# Editing a nanobody against a Rhizobacter DUF4440 protein

The target is a DUF4440 domain-containing protein from an unclassified Rhizobacter: MTPDAWNFPSADERQRIDAVLETYTSSVSAGDSQRFESQLLDLKIPFSGVWSELPASANLVTIQDYAGFRKSIFESGKQFKQRFSNIRIEQVGSVAQVSLDYETALKDAAFDGKGWKVLHLLKVDGRWKIASEFFTRYPR

The starting binder is a 114-residue nanobody: QVQLVESGGGLVQVGGSLRLSCVVSGSDFSNSDVGWYRQAPGKRREMVADIAFFGFRDYAGSVKGRFTISRDNAKKTSYLQMNNVKPEDTGVYYCRLNSDRDYWGQGTQVTVSS

Co-folded model of the target and the binder:
Amino acid sequence: MTPDAWNFPSADERQRIDAVLETYTSSVSAGDSQRFESQLLDLKIPFSGVWSELPASANLVTIQDYAGFRKSIFESGKQFKQRFSNIRIEQVGSVAQVSLDYETALKDAAFDGKGWKVLHLLKVDGRWKIASEFFTRYPR
Amino acid sequence: QVQLVESGGGLVQVGGSLRLSCVVSGSDFSNSDVGWYRQAPGKRREMVADIAFFGFRDYAGSVKGRFTISRDNAKKTSYLQMNNVKPEDTGVYYCRLNSDRDYWGQGTQVTVSS
């Protein structure tokens, strides 16, 4: 048994986790909250972050949750586009951690700025579900 | 009970600067979007700027590059920095909080004079 088999996904598990990430960005870009929410373990999971350009006092003081994300992304009347890159995945059994770079913009705008997010996934009934997200974003 | 209190309005000369503040109480501010709208006499209220709970900023084309929206979650406050103001920026500026429903402040007057 090699150590990398212990905490890294098999090719098949990588593909399943990649599908969750593809659904994430495609659902955001399509404005499809039902498809996005099908990838979540629960609608009350943490979705919290900070913006690095803000003073520490101006940033997060409490855990934010998915309801705020839903309002901004799916219920604001705005159309977004989003993409991920530099995806790193670690997995042990039914638990996975994903880190990645992301870019989000209004549909008709250029991407401006970059973010980093960490997702925690749990495998439930053979399917990977997002259990939490933490993020930070930088303006250019 | 949610309350939004705008301040910082007043008279400003063309090309000048002004900073508006909106203090929010009685809400989960960190999980809400906050924005600024304005209304000139005889015109419809229009979006000026908003900032999402995750910090994404959006601006009306007429103010892009001149105005900056920000938020301070610890103080439950949003700011609108107005630079290089123009006569068409004159109006009543309203803070909006998008939480379980829309909440609006009572407004603060901005008057741009030549």
């Amino acid at each position: 048994m090699t150590p990398d088999a212990w905490n890294f996904p098999s090719a098949d598990e990588r593909q399943r986790i990649d599908a969750v990430l593809e659904t994430y960005t495609s659902s955001v870009s399509a404005g499809d909250s039902q498809r996005f929410e099908s990838q979540l373990l629960d609608l009350k999971i943490p979705f919290s972050g900070v913006w690095s350009e803000l003073p520490a006092s101006a940033n997060l003081v409490t855990i934010q949750d998915y309801a705020g994300f839903r309002k901004s992304i799916f219920e604001s009347g705005k159309q977004f586009k989003q993409r991920f890159s530099n995806i790193r995945i670690e997995q042990v059994g039914s638990v996975a951690q994903v880190s990645l770079d992301y870019e989000t913009a209004l549909k008709d705008a250029a991407f401006d700025g970059k973010g980093w997010k960490v997702l925690h996934l749990l495998k439930v009934d053979g399917r990977w579900k997002i259990a939490s997200e933490f993020f930070t974003r930088y303006p250019r | 009970q949610v309350q939004l209190v705008e301040s910082g309005g007043g008279l400003v000369q063309v090309g000048g600067s002004l900073r508006l503040s909106c203090v929010v109480s009685g809400s989960d501010f960190s999980n809400s979007d906050v924005g600024w709208y304005r209304q000139a006499p005889g015109k419809r209220r229009e979006m000026v700027a908003d900032i999402a709970f995750f910090g994404f900023r959006d601006y009306a084309g007429s103010v892009k590059g001149r105005f900056t929206i920000s938020r301070d979650n610890a103080k439950k406050t949003s700011y609108l920095q107005m630079n290089n103001v123009k006569p068409e920026d004159t109006g009543v500026y309203y803070c909006r909080l998008n939480s379980d429903r829309d909440y609006w402040g009572q407004g603060t007057q901005v008057t741009v004079s030549s």

The site spans a target helix carrying K71, S72 and I73, strands carrying F80, L106 and F135, and loops carrying W51, Q64 and K78. The binder meets it mainly through CDR2. Numbering runs sequentially along each chain, and every edit is to the binder. Nothing here is measured in a lab: structures and outcomes alike are computed.

## Trial 1: S99F

Problem: S99 in CDR3 hydrogen-bonds through its backbone to target K71. Does S99F make the binder less effective?

Solution: Yes, it is predicted to be less effective, and the starting design remains the running best. No reliable pose emerges, so crowding by the ring is only a guess.

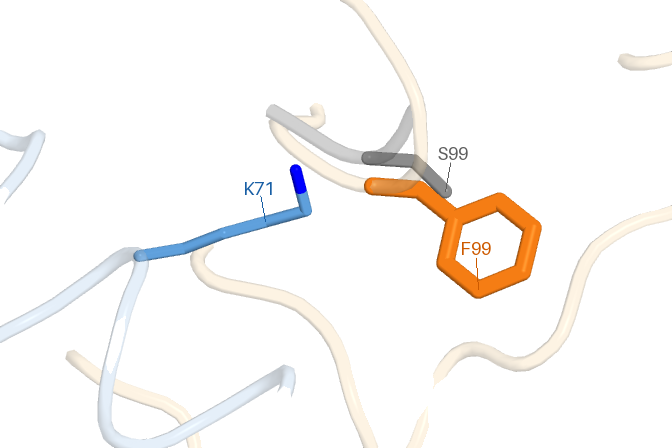
S99F near target K71, with the old side chain gray, the new one orange and target residues blue. Here and below, any dashes link polar atoms that lie close in one sampled model; a bond that most other predictions lack is treated as absent in the text.

## Trial 2: F53Y/F56L

Problem: In CDR2, F53 rests against target Q64, G68, F69 and S72, and F56 against target F80, A105 and L106. Would F53Y/F56L bind better or worse than the running best?

Solution: Better, by prediction, and both edits carry forward. Y53 newly reaches target T62 and F135, while L56 adds target T104. The pair may fit more closely, but this trial cannot divide the credit.

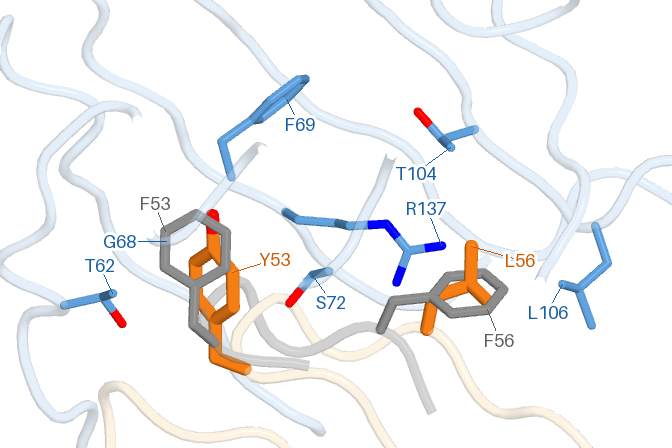
F53Y/F56L with target T62, G68, F69, S72, T104, L106 and R137.

## Trial 3: I51V/Y53Q

Problem: In CDR2, I51 touches target W51, and Y53 lies against target T62, Q64, G68, S72 and F135. What would you expect I51V/Y53Q to do to binding?

Solution: Probably weaken it greatly, so both edits are dropped. The complex cannot be modelled with confidence. Each edit removes nonpolar surface, and either could be responsible.

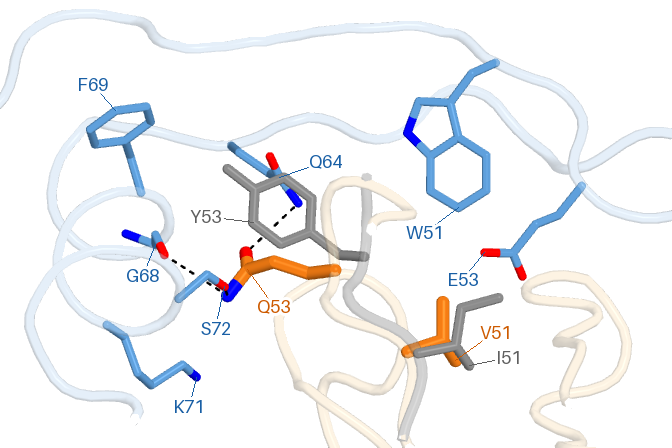
I51V/Y53Q with target W51, E53, Q64, G68, F69, K71 and S72.

## Trial 4: L56Y

Problem: L56 sits against target F80, T104, A105 and L106. Does L56Y make the binder less effective?

Solution: Yes, in the prediction, and leucine stays. Y56 hydrogen-bonds to the backbone of target L106 but loses target T104, and binder G55 loses its backbone bond to target R137. A compact, branched side chain seems to suit this patch better than a ring.

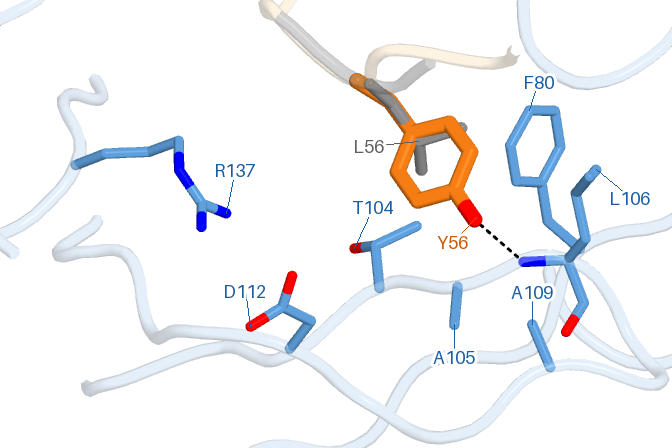
L56Y with target F80, T104, A105, L106 and R137.

## Trial 5: N31S

Problem: N31 in CDR1 lies against target Q64 and hydrogen-bonds to it and to the backbone of target I63. Would N31S bind better or worse?

Solution: It is predicted to bind better and becomes the running best. S31 keeps only the backbone bond to Q64, but binder Y53 gains a backbone bond to target T62, and binder L56 reaches target R137. The smaller residue may let CDR2 settle closer.

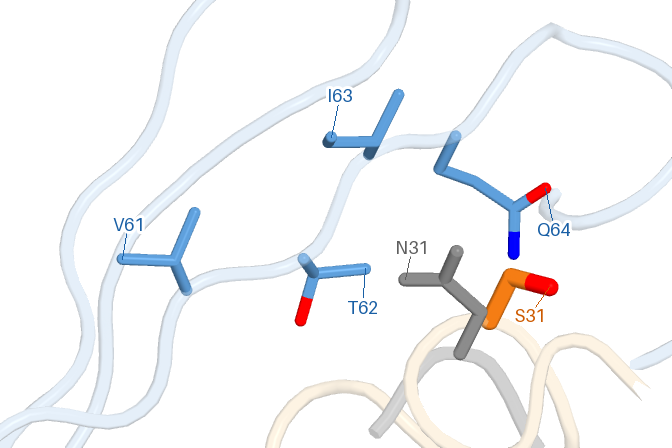
N31S with target V61, T62, I63 and Q64.

## Trial 6: F54M

Problem: F54 in CDR2 presses against target I73 and F135. What should F54M do to binding, if anything?

Solution: The prediction is a large weakening, so F54 stays. M54 touches both residues and target F69, but the binder shifts, losing backbone bonds to target W51, T62 and Q64. A rigid ring probably anchors the loop better than a flexible chain.

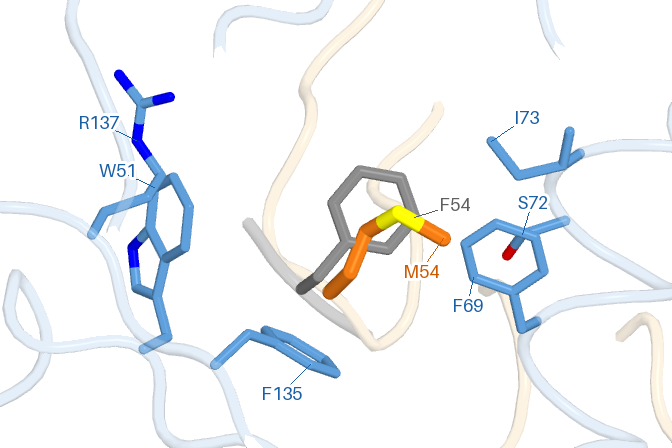
F54M with target W51, F69, S72, I73, F135 and R137.

## Trial 7: I51F

Problem: I51 leans on target W51. Does I51F make the binder less effective?

Solution: Yes, the computed loss is large, and I51 is kept. F51 only grazes the tryptophan, and the binder loses contacts from Y53 to target T62 and from L56 to target R137. The bulkier ring may displace CDR2.

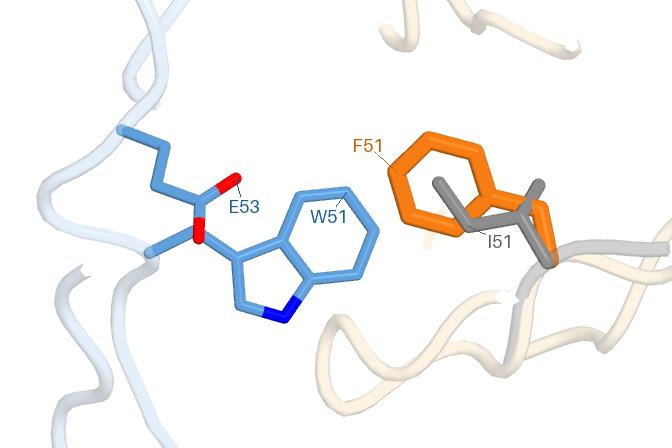
I51F with target W51 and E53.

## Trial 8: S31H/Y53F

Problem: S31 bonds through its backbone to target Q64. Y53 does so to target W51 and T62, and lies between target T62, Q64, the helix and F135. Would S31H/Y53F bind better or worse?

Solution: Far worse, by prediction, and neither edit is kept. With no dependable pose, the added bulk at 31 cannot be separated from the lost hydroxyl at 53.

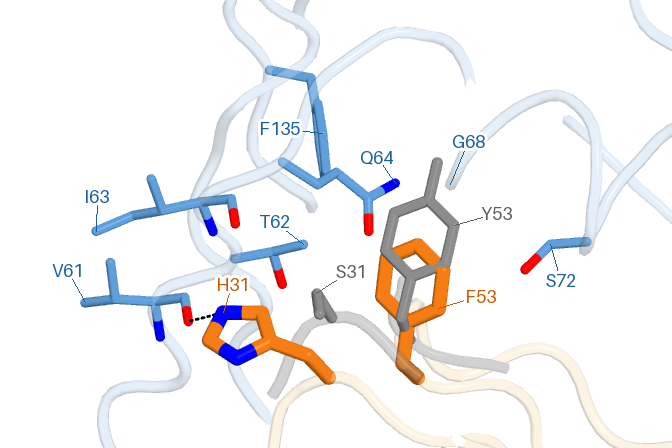
S31H/Y53F with target V61, T62, I63, Q64, G68, S72 and F135.

## Trial 9: A52R

Problem: A52 in CDR2 only brushes target W51 and S72. What would you expect of A52R?

Solution: Binding is predicted to strengthen, giving a new running best. R52 hydrogen-bonds to the backbone of target S72 and lies along target K78 despite their like charges. The binder's Y53 backbone bond to target T62 and L56 contact with target R137 are lost. The long chain probably fills space that alanine leaves empty.

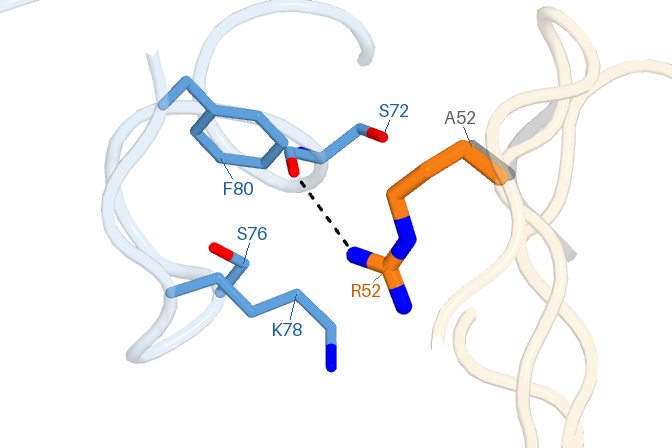
A52R with target S72, S76, K78 and F80.

## Trial 10: D58E

Problem: D58 in CDR2 forms a salt bridge with target K78 and touches target L106. Does D58E make the binder less effective?

Solution: Yes, much less in the model, so D58 stays. E58 keeps these contacts, but binder D50 loses its own salt bridge to K78. The extra length may pull the lysine away from D50.

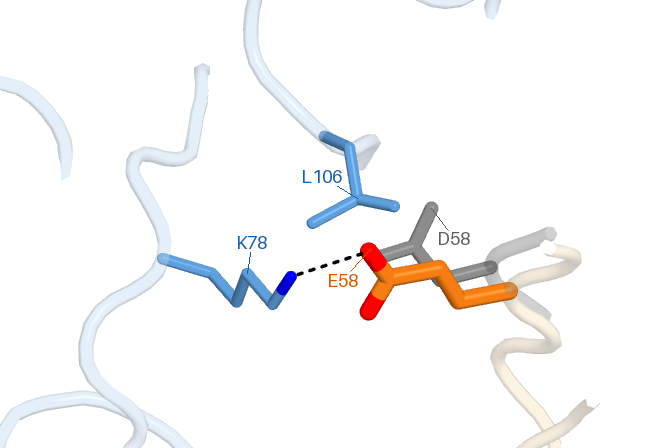
D58E with target K78 and L106.

## Trial 11: N98D

Problem: N98 in CDR3 rests against target K71. Would N98D bind better or worse?

Solution: Neither: predicted binding is about the same, and N98 stays. D98 forms a salt bridge with K71, whose benefit may be offset by the cost of taking water from both charges.

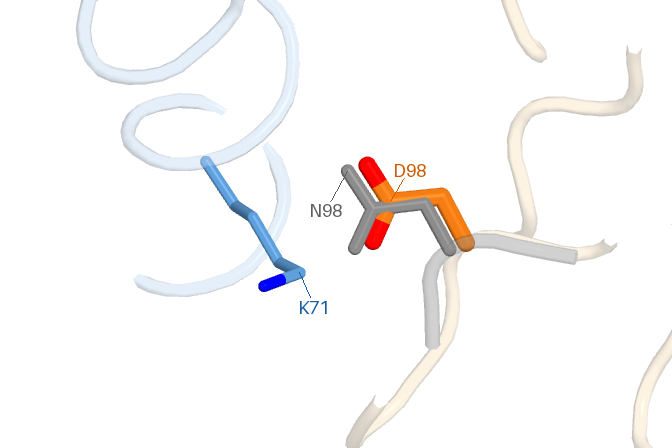
N98D with target K71.

## Trial 12: G55R

Problem: G55 in CDR2 makes only faint contact with target W51. What should G55R do to binding?

Solution: A large weakening is predicted, and glycine stays. The model finds no convincing placement. Arginine may not fit, or the loop may need a backbone shape that favors glycine.

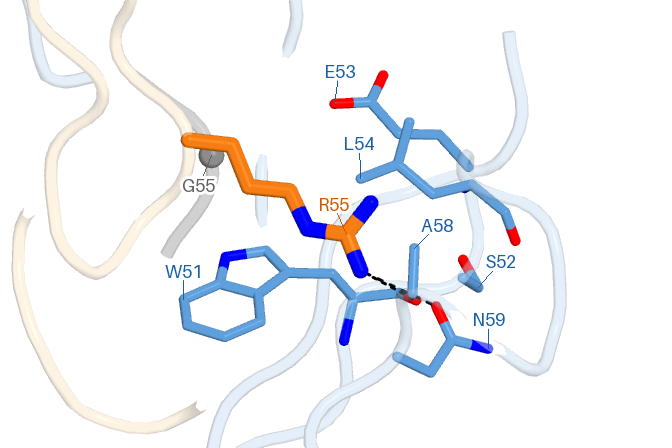
G55R with target W51, S52, E53, L54, A58 and N59.

## Trial 13: D102T

Problem: D102 in CDR3 has no lasting contact with the target. Does D102T make the binder less effective?

Solution: No, it is predicted to be about equally effective, and the running best stands. T102 also stays clear of the target, which probably explains the tolerance.

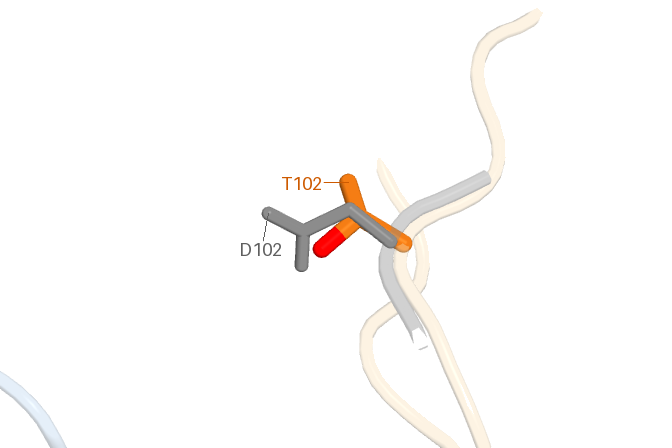
D102T, with no target residue close enough to draw.

## Trial 14: Y53F

Problem: Y53 nestles against target T62, Q64, F69, S72 and F135. Would Y53F alone bind better or worse?

Solution: Far worse in the prediction, so tyrosine stays. F53 keeps these contacts except F69. The hydroxyl appears to matter in this design, though the contacts do not show why.

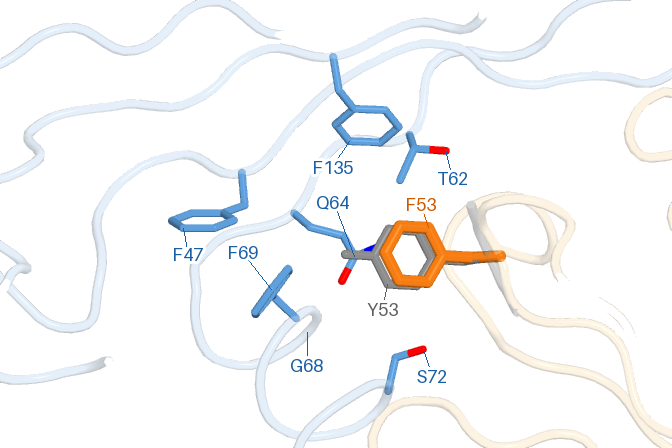
Y53F with target F47, T62, Q64, G68, F69, S72 and F135.

## Trial 15: R52M

Problem: R52 bonds to the backbone of target S72 and runs beside target K78. What would you expect of R52M?

Solution: Little or no change is predicted, and R52 is retained. M52 touches both residues without the hydrogen bond or the charge repulsion. This suggests that filling the space matters more than charge.

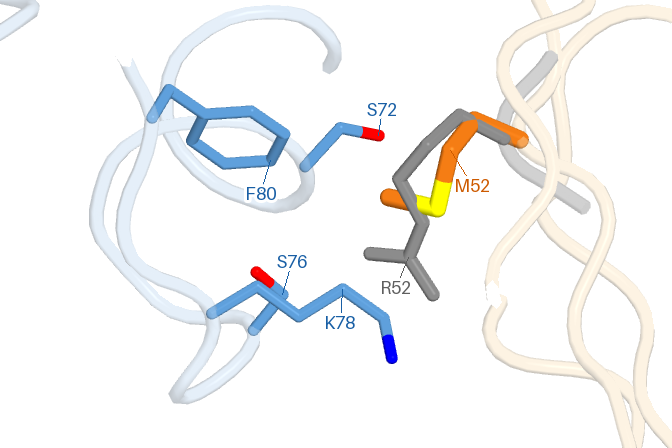
R52M with target S72, S76, K78 and F80.

## Trial 16: D58L

Problem: D58 pairs with target K78 and borders target L106. Does D58L make the binder less effective?

Solution: Yes, the predicted drop is large, and the edit is discarded. L58 touches both residues, but the salt bridges from binder positions 58 and 50 vanish, and binder R96 comes near K78. The lysine probably suffers from losing its acidic partners.

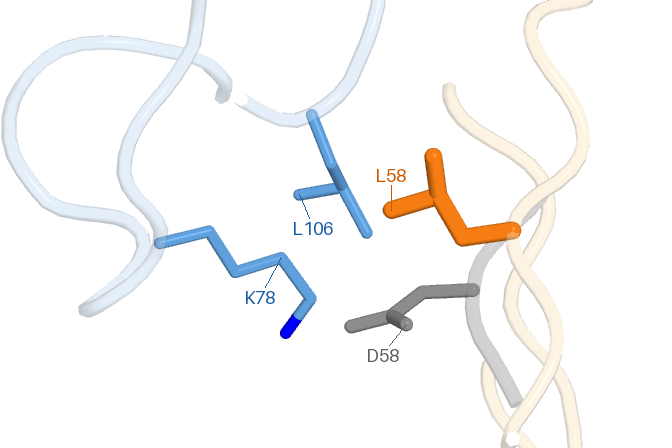
D58L with target K78 and L106.

## Trial 17: D58N

Problem: Asparagine has nearly the shape of D58, which meets target K78 and L106, but no charge. Would D58N bind better or worse?

Solution: Far worse, by prediction, with no trustworthy pose, so D58 stays. Together with D58E and D58L, this suggests the position needs both a negative charge and a short reach.

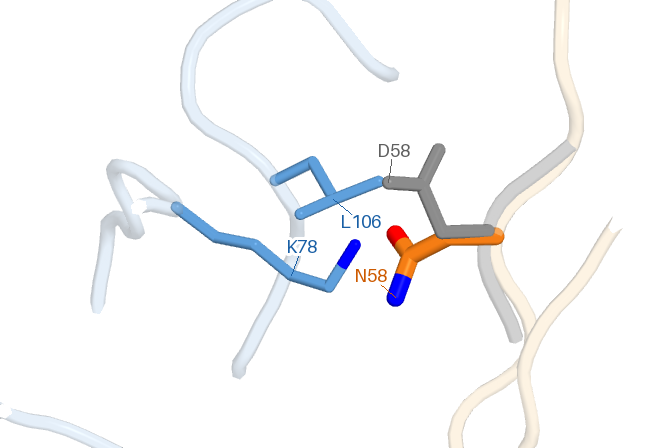
D58N laid onto the earlier design's pose, with target K78 and L106.

## The best design

The overall best comes from trial 9 and carries N31S/A52R/F53Y/F56L. It is predicted to bind far better than the start, with a confidently modelled interface.

Its sequence is: QVQLVESGGGLVQVGGSLRLSCVVSGSDFSSSDVGWYRQAPGKRREMVADIRYFGLRDYAGSVKGRFTISRDNAKKTSYLQMNNVKPEDTGVYYCRLNSDRDYWGQGTQVTVSS

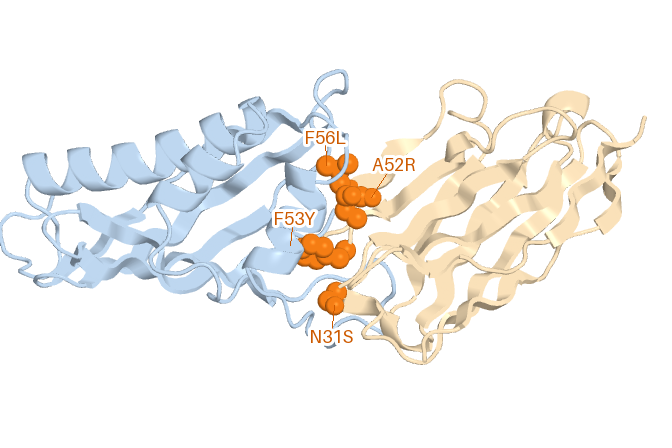
The final complex, with the target pale blue, the binder pale orange and the changed side chains as orange spheres.

## What this target wants

The predictions favor an interface carried by CDR2. On the nonpolar side, they favor binder Y53 between target T62, Q64 and the helix, F54 against target I73 and F135, L56 on the patch around target F80 and L106, and I51 beside target W51.

Around target K78, they favor the binder's short acids D50 and D58, with a long side chain, arginine or methionine, at 52. Binder R57 pairs with target E53 and D33 bonds to target S72, though neither is tested by an edit. A small serine suits position 31, while the edits at CDR3 positions 98 and 102 make little difference.

The predictions advise against phenylalanine at 51, 53 or 99, methionine at 54, arginine at 55, tyrosine at 56, and lengthening or neutralizing D58. Even conservative edits in CDR2 can carry a large predicted cost.